Substitutions in an antibody Fv designed against a Cyanobium response regulator

Target sequence: MSGHQKHLSVAVVDDDPRIRELLALELADLGSTATVYASAEELLVDPQCPGFDLLLLDLVLPGIDGFKALQRLRAKGHQGQIVIISANWNLGRSQQLIAAGANDYIVKTSLLEQLPELLANLLPGLKPCPGQERALQSA

Starting Fv: VH: QVKLVESGGGVVQPGRSLRLSCEASGFTFKFKTRHWVRQAPGKGLEWVAVIFRRSTYNYYADSVKGRFTISRDNSKNTVFMQMDSLRAEDTAVYYCHRVFVSLDYSEFYWGQGTLVTVSS VL: DIQMTQSPSTLSASVGDRVTITCRASQFFHNEPAWYQQKPGKAPKLLIYKVSILDSGVPSRFSGSGSETHFTLTISSLQPDDVATYYCQEPRLLSTTFGQGTKVEIK

Folding the sequences together gives this model.
């Protein structure tokens, strides 16, 4: 991890070009790098895919939807954080997606305001053991 | 208690301009998404515009695009709408509206509205 | 573009009647709708959000249900205080949309 600011390489998958542009700008404002995809198919064939720290993956997509994309990513051994973004509030659906390997599920209308905390909290899942934390501090 | 207060409405001739303000109090609405929604007399609710954390990234209904500009001053907890080239069909009560839905909580707030009348 | 259609446009019923208002979208809703009551000269008042959750202080005679493109607001026993216009709303990331409204009257 570089520096004392959280810098993530983030993939954003959403079929609405306005949402892709908005999320890329908001992520850049928060110090992260965004790569945007109009479809899950585009993400899945990109050689960069295994290198993303975070995937923001729209649930409703043309072609391969977000649930199927999640399954394929985990079946291929993707280790990065996958957060499903959805317009639909549904506790049972969110639990189903978590069980399928998503790290989180966020209602799309709340995403922009929750994004700073989301980014801050995802990297603590890499929290080291007490001795390891001292070794990782480079800034 | 959260409160949204609109101001700046009035009576103007077609082609003129007005600037509306929406001041928030009770909790900070700094950097929070806000909408303008209007209602013509005897008509339904019509979404007009949205502003996000930054003033430079906004979206508009087609009926007002190019004529209306939404902006914000986060230090004053205030959102503005500059309305240029006003037309008779812009006559409405204009509401400041906060809508936010998450798994944990939701926020639904309306101001009392400010009346804009465009008449020759 | 997603268009939301409320029906009926006007509803006339007697005190004590069960009334139902429907909100339909041309495509699946991106977010689950809210319902509002509006009386003349007042801002809309939230009744129900996330399809079926009653807002604080709303009488239990109000209820919401539905899924996908089809959502309803029900008043189990219409009261005089319920005379108003009702709107559904779909909150969205880049906008928000409203049904055309349903005016409820007492015979």
């Amino acid at each position: 991890m570089s520096g004392h600011q959280k810098h993530l390489s983030v993939a954003v998958v959403d079929d609405d070009p306005r949402i892709r542009e908005l999320l890329a700008l908001e992520l850049a404002d928060l110090g992260s790098t965004a790569t945007v995809y109009a479809s899950a198919e585009e993400l899945l064939v990109d050689p960069q895919c295994p290198g993303f720290d975070l995937l923001l993956l729209d649930l409703v997509l043309p072609g391969i939807d977000g649930f199927k994309a999640l399954q394929r990513l985990r079946a291929k051994g993707h280790q990065g954080q996958i957060v499903i973004i959805s317009a639909n509030w549904n506790l049972g659906r969110s639990q189903q997606l978590i069980a399928a390997g998503a790290n989180d599920y966020i209602v799309k209308t709340s995403l922009l305001e929750q994004l700073p905390e989301l980014l801050a909290n995802l990297l603590p899942g890499l929290k080291p053991c007490p001795g390891q934390e001292r070794a990782l501090q480079s800034a | 208690q959260v409160k949204l207060v609109e101001s700046g409405g009035g009576v103007v001739q077609p082609g003129r301009s007005l600037r509306l303000s929406c001041e928030a109090s009770g909790f900070t609405f700094k950097f929070k998404t806000r909408h303008w929604v209007r209602q013509a007399p005897g008509k339904g609710l019509e979404w007009v515009a949205v502003i996000f954390r930054r003033s430079t990234y906004n979206y508009y209904a087609d009926s007002v695009k190019g004529r209306f500009t939404i902006s914000r001053d986060n230090s004053k907890n205030t959102v503005f709408m500059q309305m240029d080239s006003l037309r008779a069909e812009d006559t409405a009560v204009y509401y400041c509206h906060r809508v936010f839905v998450s798994l944990d909580y939701s926020e639904f707030y309306w101001g009392q509205g400010t009346l804009v009348t465009v008449s020759s | 573009d997603i268009q939301m259609t409320q029906s009926p446009s006007t509803l006339s019923a007697s005190v004590g009647d069960r009334v139902t208002i429907t909100c339909r979208a041309s495509q699946f809703f991106h977010n689950e709708p809210a319902w509002y009551q509006q009386k003349p000269g007042k801002a809309p008042k939230l009744l129900i959000y996330k399809v079926s959750i009653l807002d604080s202080g709303v009488p239990s005679r109000f209820s919401g249900s539905g899924s996908e493109t089809h959502f309803t607001l029900t008043i189990s026993s219409l009261q005089p205080d319920d005379v108003a216009t009702y709107y559904c709303q779909e909150p969205r990331l880049l906008s928000t949309t409203f049904g055309q409204g349903t005016k409820v009257e007492i015979k």

The target was a response regulator, or possibly one domain of it, from an unclassified Cyanobium. The site comprised a hydrophobic helical patch (Ile19, Leu22, Leu25, Leu112), nearby charges (Arg18, Glu26, Asp29, Glu113), and a surface formed by the Ala87–Trp89 loop and strand residues Tyr105 and Val107.

Binder residues carry H: or L: for the heavy or light chain, and target residues have no prefix. Numbering is sequential along each chain. All structures and binding changes were computed, and none was measured. Each mutant was built on and compared with the best design so far, the incumbent.

1. H:Tyr57Leu/L:Leu93Glu replaced a CDR-H2 tyrosine lying against Leu22 and Leu25 and a CDR-L3 leucine set among Ile19, Lys108 and Leu112. The variant showed far poorer predicted binding, and the starting Fv remained the incumbent. No reliable bound arrangement emerged. Burying a carboxylate beside Ile19 and Leu112 was a plausible cause, although the substitutions were not separated.

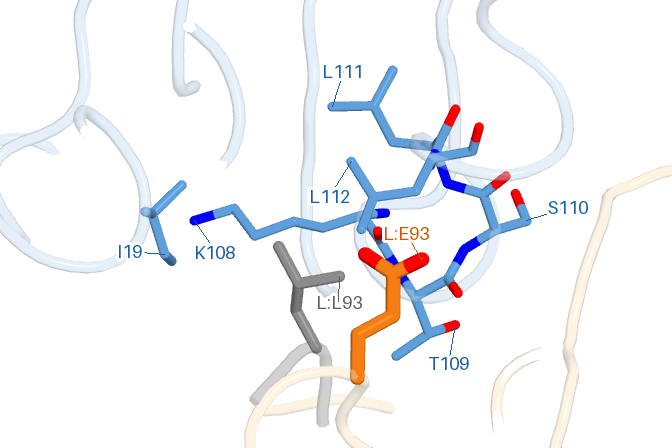
L:Leu93Glu overlaid on the incumbent's pose near Ile19, Lys108 and Leu112, with the old side chain gray, the new one orange and target residues blue. Dashes in these pictures mark polar contacts in a single prediction; the description keeps to bonds found in a majority of the models.

2. L:Pro91Asn/L:Arg92Ala changed CDR-L3 residues that only grazed Thr109. Our model suggested that the pair had little effect on recognition, and it was not retained. The new residues were just as peripheral. H:Arg54 gained packing against Asp29, while H:Val101 lost its backbone hydrogen bond to Thr109. Neither original side chain appeared essential.

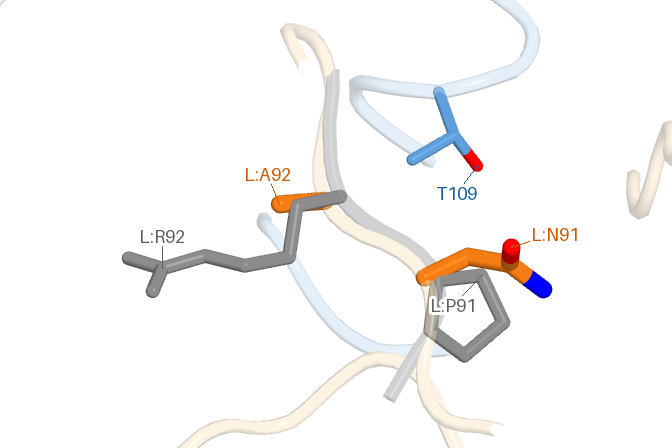
L:Pro91Asn/L:Arg92Ala beside Thr109.

3. H:Ser102Glu/H:Leu103Gln altered CDR-H3, where the serine brushed Trp89, Val107, Ser110 and Gln114 and the leucine rested on Trp89, Tyr105 and Val107. Swapping in this pair was predicted to leave a weaker binder, so the incumbent stood. H:Glu102 met Val107 and hydrogen-bonded to Ser110, but H:Gln103 kept only Trp89. Among other shifts, H:Arg53 lost its salt bridge to Asp29. The new contacts probably did not repay the loss of leucine's nonpolar cover over the strand.

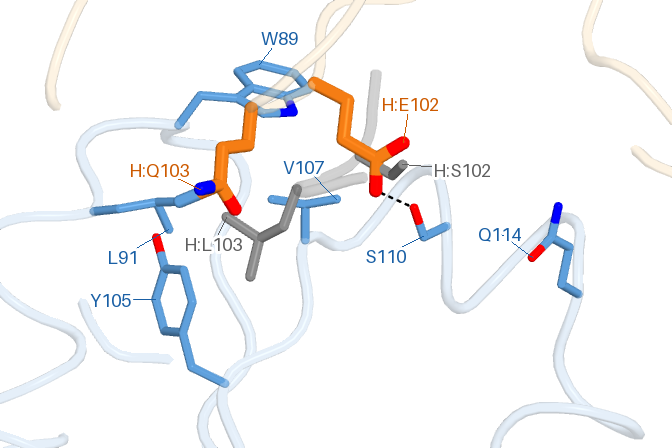
H:Ser102Glu/H:Leu103Gln with Trp89, Tyr105, Val107 and Ser110.

4. H:Tyr59Gln/H:Leu103Thr replaced the same leucine and a CDR-H2 tyrosine that lay along Arg18 and hydrogen-bonded to its backbone. The variant showed poorer computed binding and was set aside. H:Gln59 made no lasting contact, and H:Thr103 reached Trp89 and Tyr105 but not Val107. Shorter reach at either position could have explained the decline.

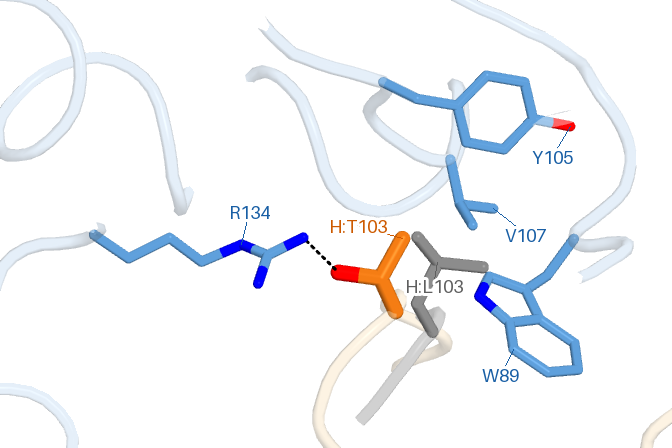
H:Leu103Thr with Trp89, Tyr105 and Val107.

5. H:Tyr57Lys/H:Ser102Trp changed the tyrosine over Leu22 and Leu25 and the lightly engaged CDR-H3 serine. Our model suggested that the pair severely hindered recognition, and the incumbent was kept. The Fv could not be placed with confidence. A charge against the leucines or an indole crowding Val107 and Ser110 might have been responsible.

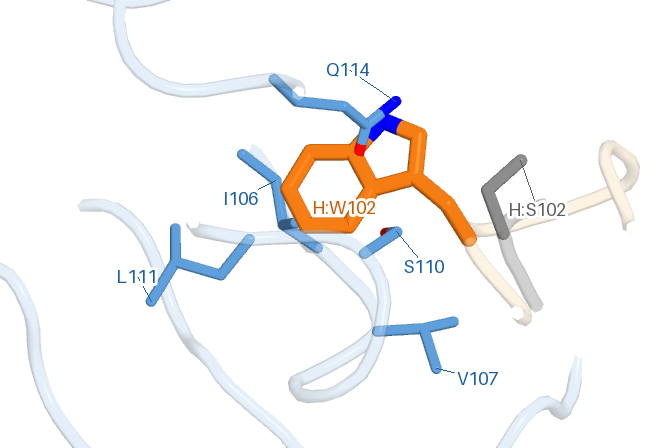
H:Ser102Trp overlaid on the incumbent's pose near Val107, Ser110 and Gln114.

6. H:Phe100Tyr/L:His30Asn replaced a CDR-H3 ring resting on Ser110 and Glu113 and a CDR-L1 histidine whose backbone hydrogen-bonded to that of Asn88. Swapping in these residues gave a stronger predicted binder, which became the incumbent. H:Tyr100 preserved the ring's contacts, and L:Asn30 kept the backbone bond while settling against Val60, Ala87 and Asn88. A closer fit to these loops was a possible reason, but neither substitution was tested alone.

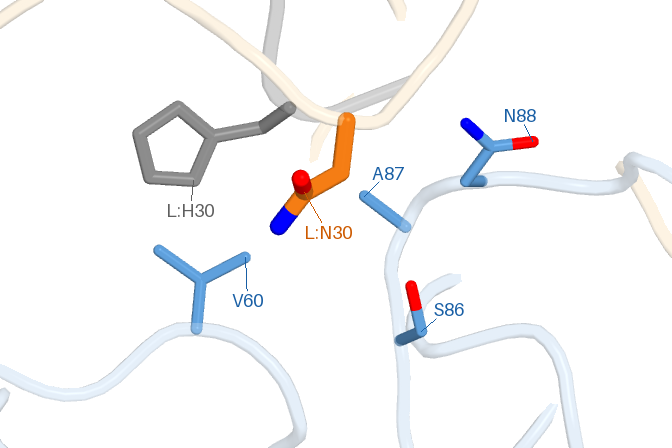
L:His30Asn with Val60, Ala87 and Asn88.

7. L:Asn31Asp/L:Leu94Ala changed an asparagine held against Ala87 by packing and a backbone hydrogen bond, and a leucine covering Arg18 and Ile19. The variant showed poorer modelled binding and was dropped. L:Asp31 only skimmed Ala87, and L:Ala94 only skimmed Leu22. A new salt bridge from L:Asp1 to Arg18 apparently failed to offset these losses in CDR-L1 and CDR-L3.

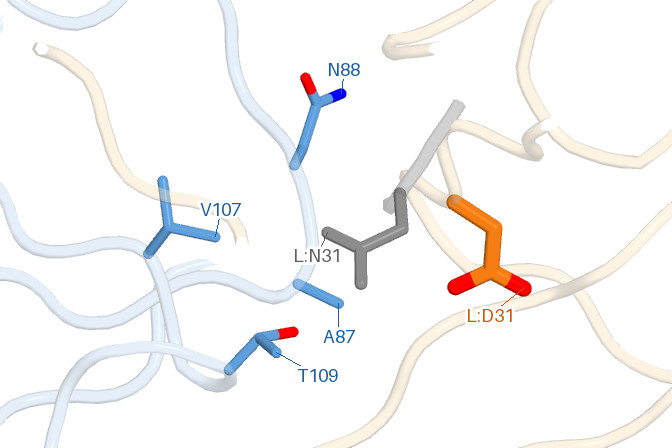
L:Asn31Asp near Ala87, Asn88, Val107 and Thr109.

8. L:Lys50Leu/L:Leu93Val replaced the CDR-L2 lysine lying on Trp89 and the leucine among Ile19, Lys108 and Leu112. Our model suggested that this greatly hindered recognition, leaving the incumbent in place. No dependable complex was obtained. Valine is nonpolar but shorter and branched nearer the backbone, so it may have fitted the patch poorly. Loss of the lysine could also have mattered.

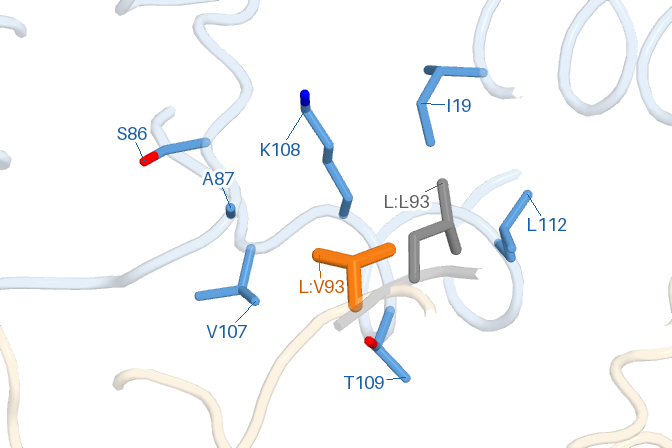
L:Leu93Val with Ile19, Lys108, Thr109 and Leu112.

9. H:Tyr57Trp/H:Ser102Gly changed the tyrosine, now against Leu22, Leu25 and Glu26, and the serine bordering Val107, Ser110 and Gln114. The swap was expected to leave a weaker binder and was not adopted. H:Trp57 kept the tyrosine's partners and added Asp29, H:Gly102 grazed Ser110, and H:Tyr100 gained a hydrogen bond to Gln114. These contacts did not explain the decline, though glycine may have loosened CDR-H3.

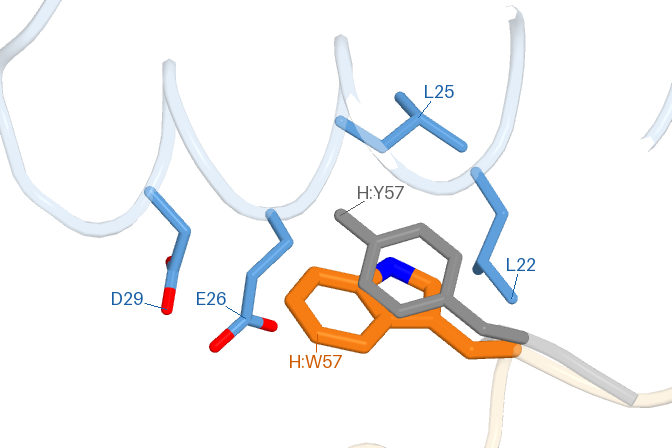
H:Tyr57Trp with Leu22, Leu25, Glu26 and Asp29.

10. H:Arg53Ser/L:Asn30Thr replaced a CDR-H2 arginine salt-bridged to Glu26 and Asp29 and the asparagine against Val60, Ala87 and Asn88. The variant showed essentially unchanged predicted binding, and the incumbent stayed. H:Ser53 and L:Thr30 made only glancing contact, with Leu112 and Asn88 respectively, while H:Arg54 gained packing against Leu30. The lost salt bridges may have been worth little, as is common for charges exposed to water.

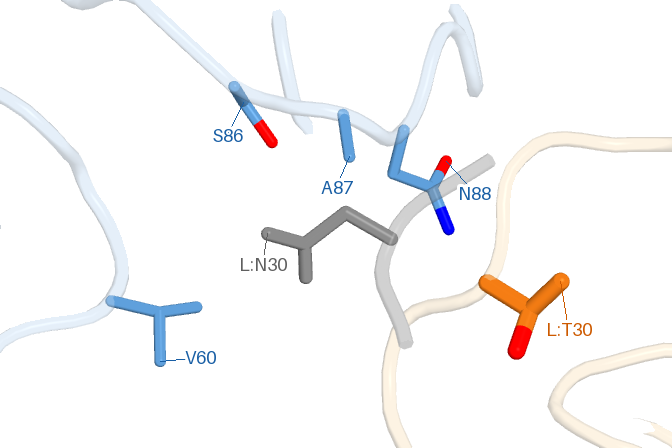
L:Asn30Thr near Val60, Ala87 and Asn88.

11. H:Tyr59Lys/L:Arg92Ser changed a tyrosine that now rested on Leu22 and the arginine at the edge of Thr109. Our model suggested that the pair strongly hindered recognition, and it was discarded. The binding geometry was unresolved. Because mutant 2 had tolerated removal of L:Arg92, the likelier cause was trading the ring for a positive charge near Leu22 and Arg18.

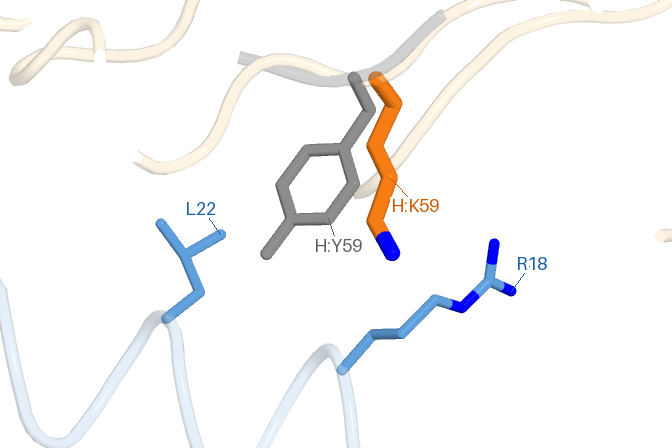
H:Tyr59Lys overlaid on the incumbent's pose beside Arg18 and Leu22.

12. H:Arg53Lys/L:Leu93Thr replaced the arginine paired with Glu26 and Asp29 and the leucine contacting Ile19, Lys108 and Leu112. Swapping in this pair left a far weaker predicted binder, and the incumbent held. No trustworthy contacts could be assigned. Since serine had been tolerated in place of H:Arg53, suspicion fell on the small, polar threonine in the hydrophobic patch.

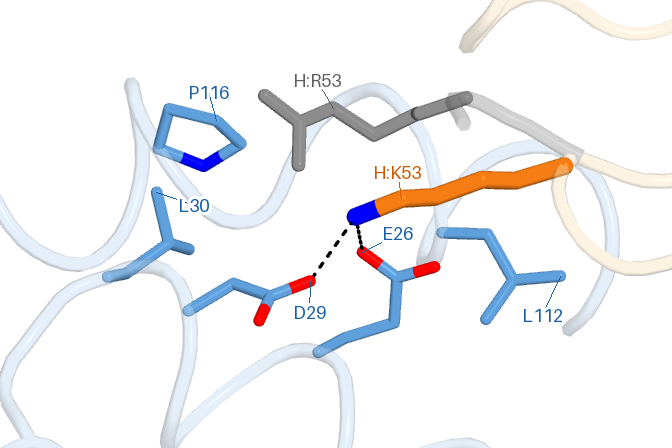
H:Arg53Lys with Glu26, Asp29 and Leu30.

13. H:Arg98Lys/L:Leu93Ala changed the CDR-H3 arginine salt-bridged to Glu113 and the same light-chain leucine. The variant showed much poorer computed binding and was rejected. It had no well-defined placement on the target. Alanine probably left a gap beside Ile19 and Leu112, and lysine may not have reproduced arginine's pairing geometry.

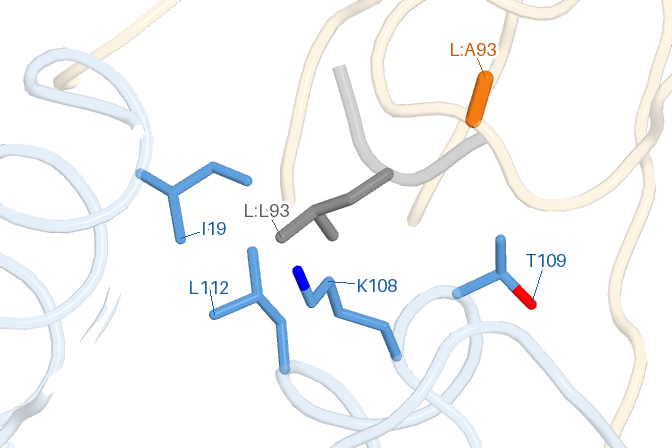
L:Leu93Ala overlaid on the incumbent's pose near Ile19, Lys108 and Leu112.

14. H:Phe52Tyr/H:Tyr57Ser replaced two CDR-H2 rings, the first against Leu22 and Leu112 and the second against Leu22, Leu25 and Glu26. Our model suggested that the pair enhanced recognition, and this mutant became the incumbent. H:Tyr52 kept the phenylalanine's contacts, H:Ser57 only brushed the helix, and L:Asn30 lost its backbone bond to Asn88. The contacts did not account for the gain, but a ring at H:57 was evidently unnecessary in this setting.

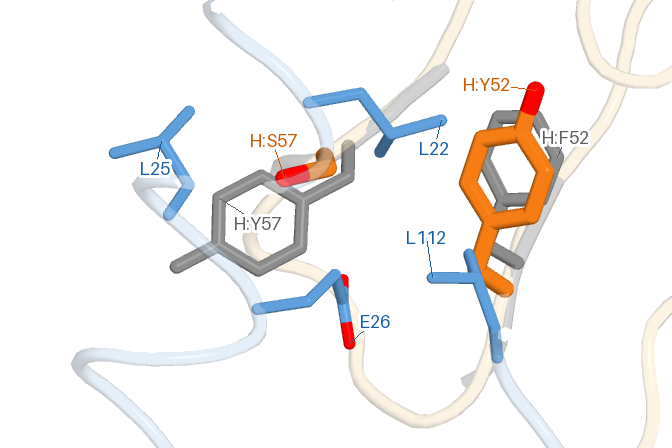
H:Phe52Tyr/H:Tyr57Ser with Leu22, Leu25, Glu26 and Leu112.

15. H:Phe31Asn/H:Leu103Glu changed a CDR-H1 residue that scarcely reached Glu113 and the leucine on Trp89, Tyr105 and Val107. The swap was predicted to leave a weaker binder and was not kept. H:Asn31 stayed peripheral. H:Glu103 retained Trp89 and hydrogen-bonded to Gln114, but lost Tyr105 and Val107 and sat near the target's Asp104. Lost packing and charge repulsion were the likely costs.

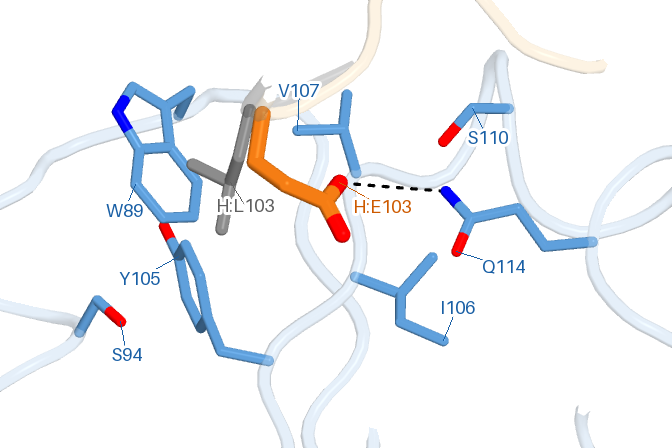
H:Leu103Glu with Trp89, Tyr105, Val107 and Gln114.

The best design was mutant 14, carrying H:Phe52Tyr/H:Tyr57Ser/H:Phe100Tyr/L:His30Asn. It was predicted to bind better than the starting Fv, and its interface was modelled with confidence.

Final Fv: VH: QVKLVESGGGVVQPGRSLRLSCEASGFTFKFKTRHWVRQAPGKGLEWVAVIYRRSTSNYYADSVKGRFTISRDNSKNTVFMQMDSLRAEDTAVYYCHRVYVSLDYSEFYWGQGTLVTVSS VL: DIQMTQSPSTLSASVGDRVTITCRASQFFNNEPAWYQQKPGKAPKLLIYKVSILDSGVPSRFSGSGSETHFTLTISSLQPDDVATYYCQEPRLLSTTFGQGTKVEIK

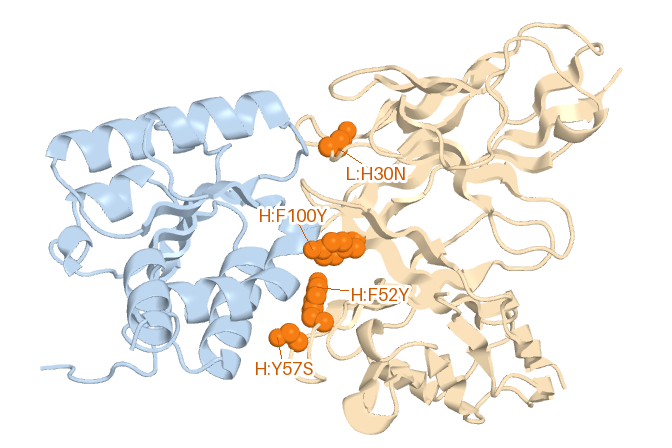
The final complex, with the target pale blue, the binder pale orange and the side chains that differ from the start as orange spheres.

Overall, the predictions favored leucine at L:93, against Ile19 and Leu112, and at H:103, across Trp89, Tyr105 and Val107, together with tyrosine at H:59 beside Arg18 and Leu22. Every mutant altering these positions fared worse, although each carried a second substitution. Thinner evidence supported keeping L:Leu94 on Arg18 and Ile19, L:Lys50 on Trp89 and H:Arg98 paired with Glu113.

The favored changes came in pairs: tyrosine at H:100 with asparagine at L:30, and tyrosine at H:52 with serine at H:57. H:Arg53, L:Pro91 and L:Arg92 appeared replaceable. The predictions argued against shortening the key leucines, placing charges on the hydrophobic surfaces, or assuming that a larger side chain with more contacts would bind better.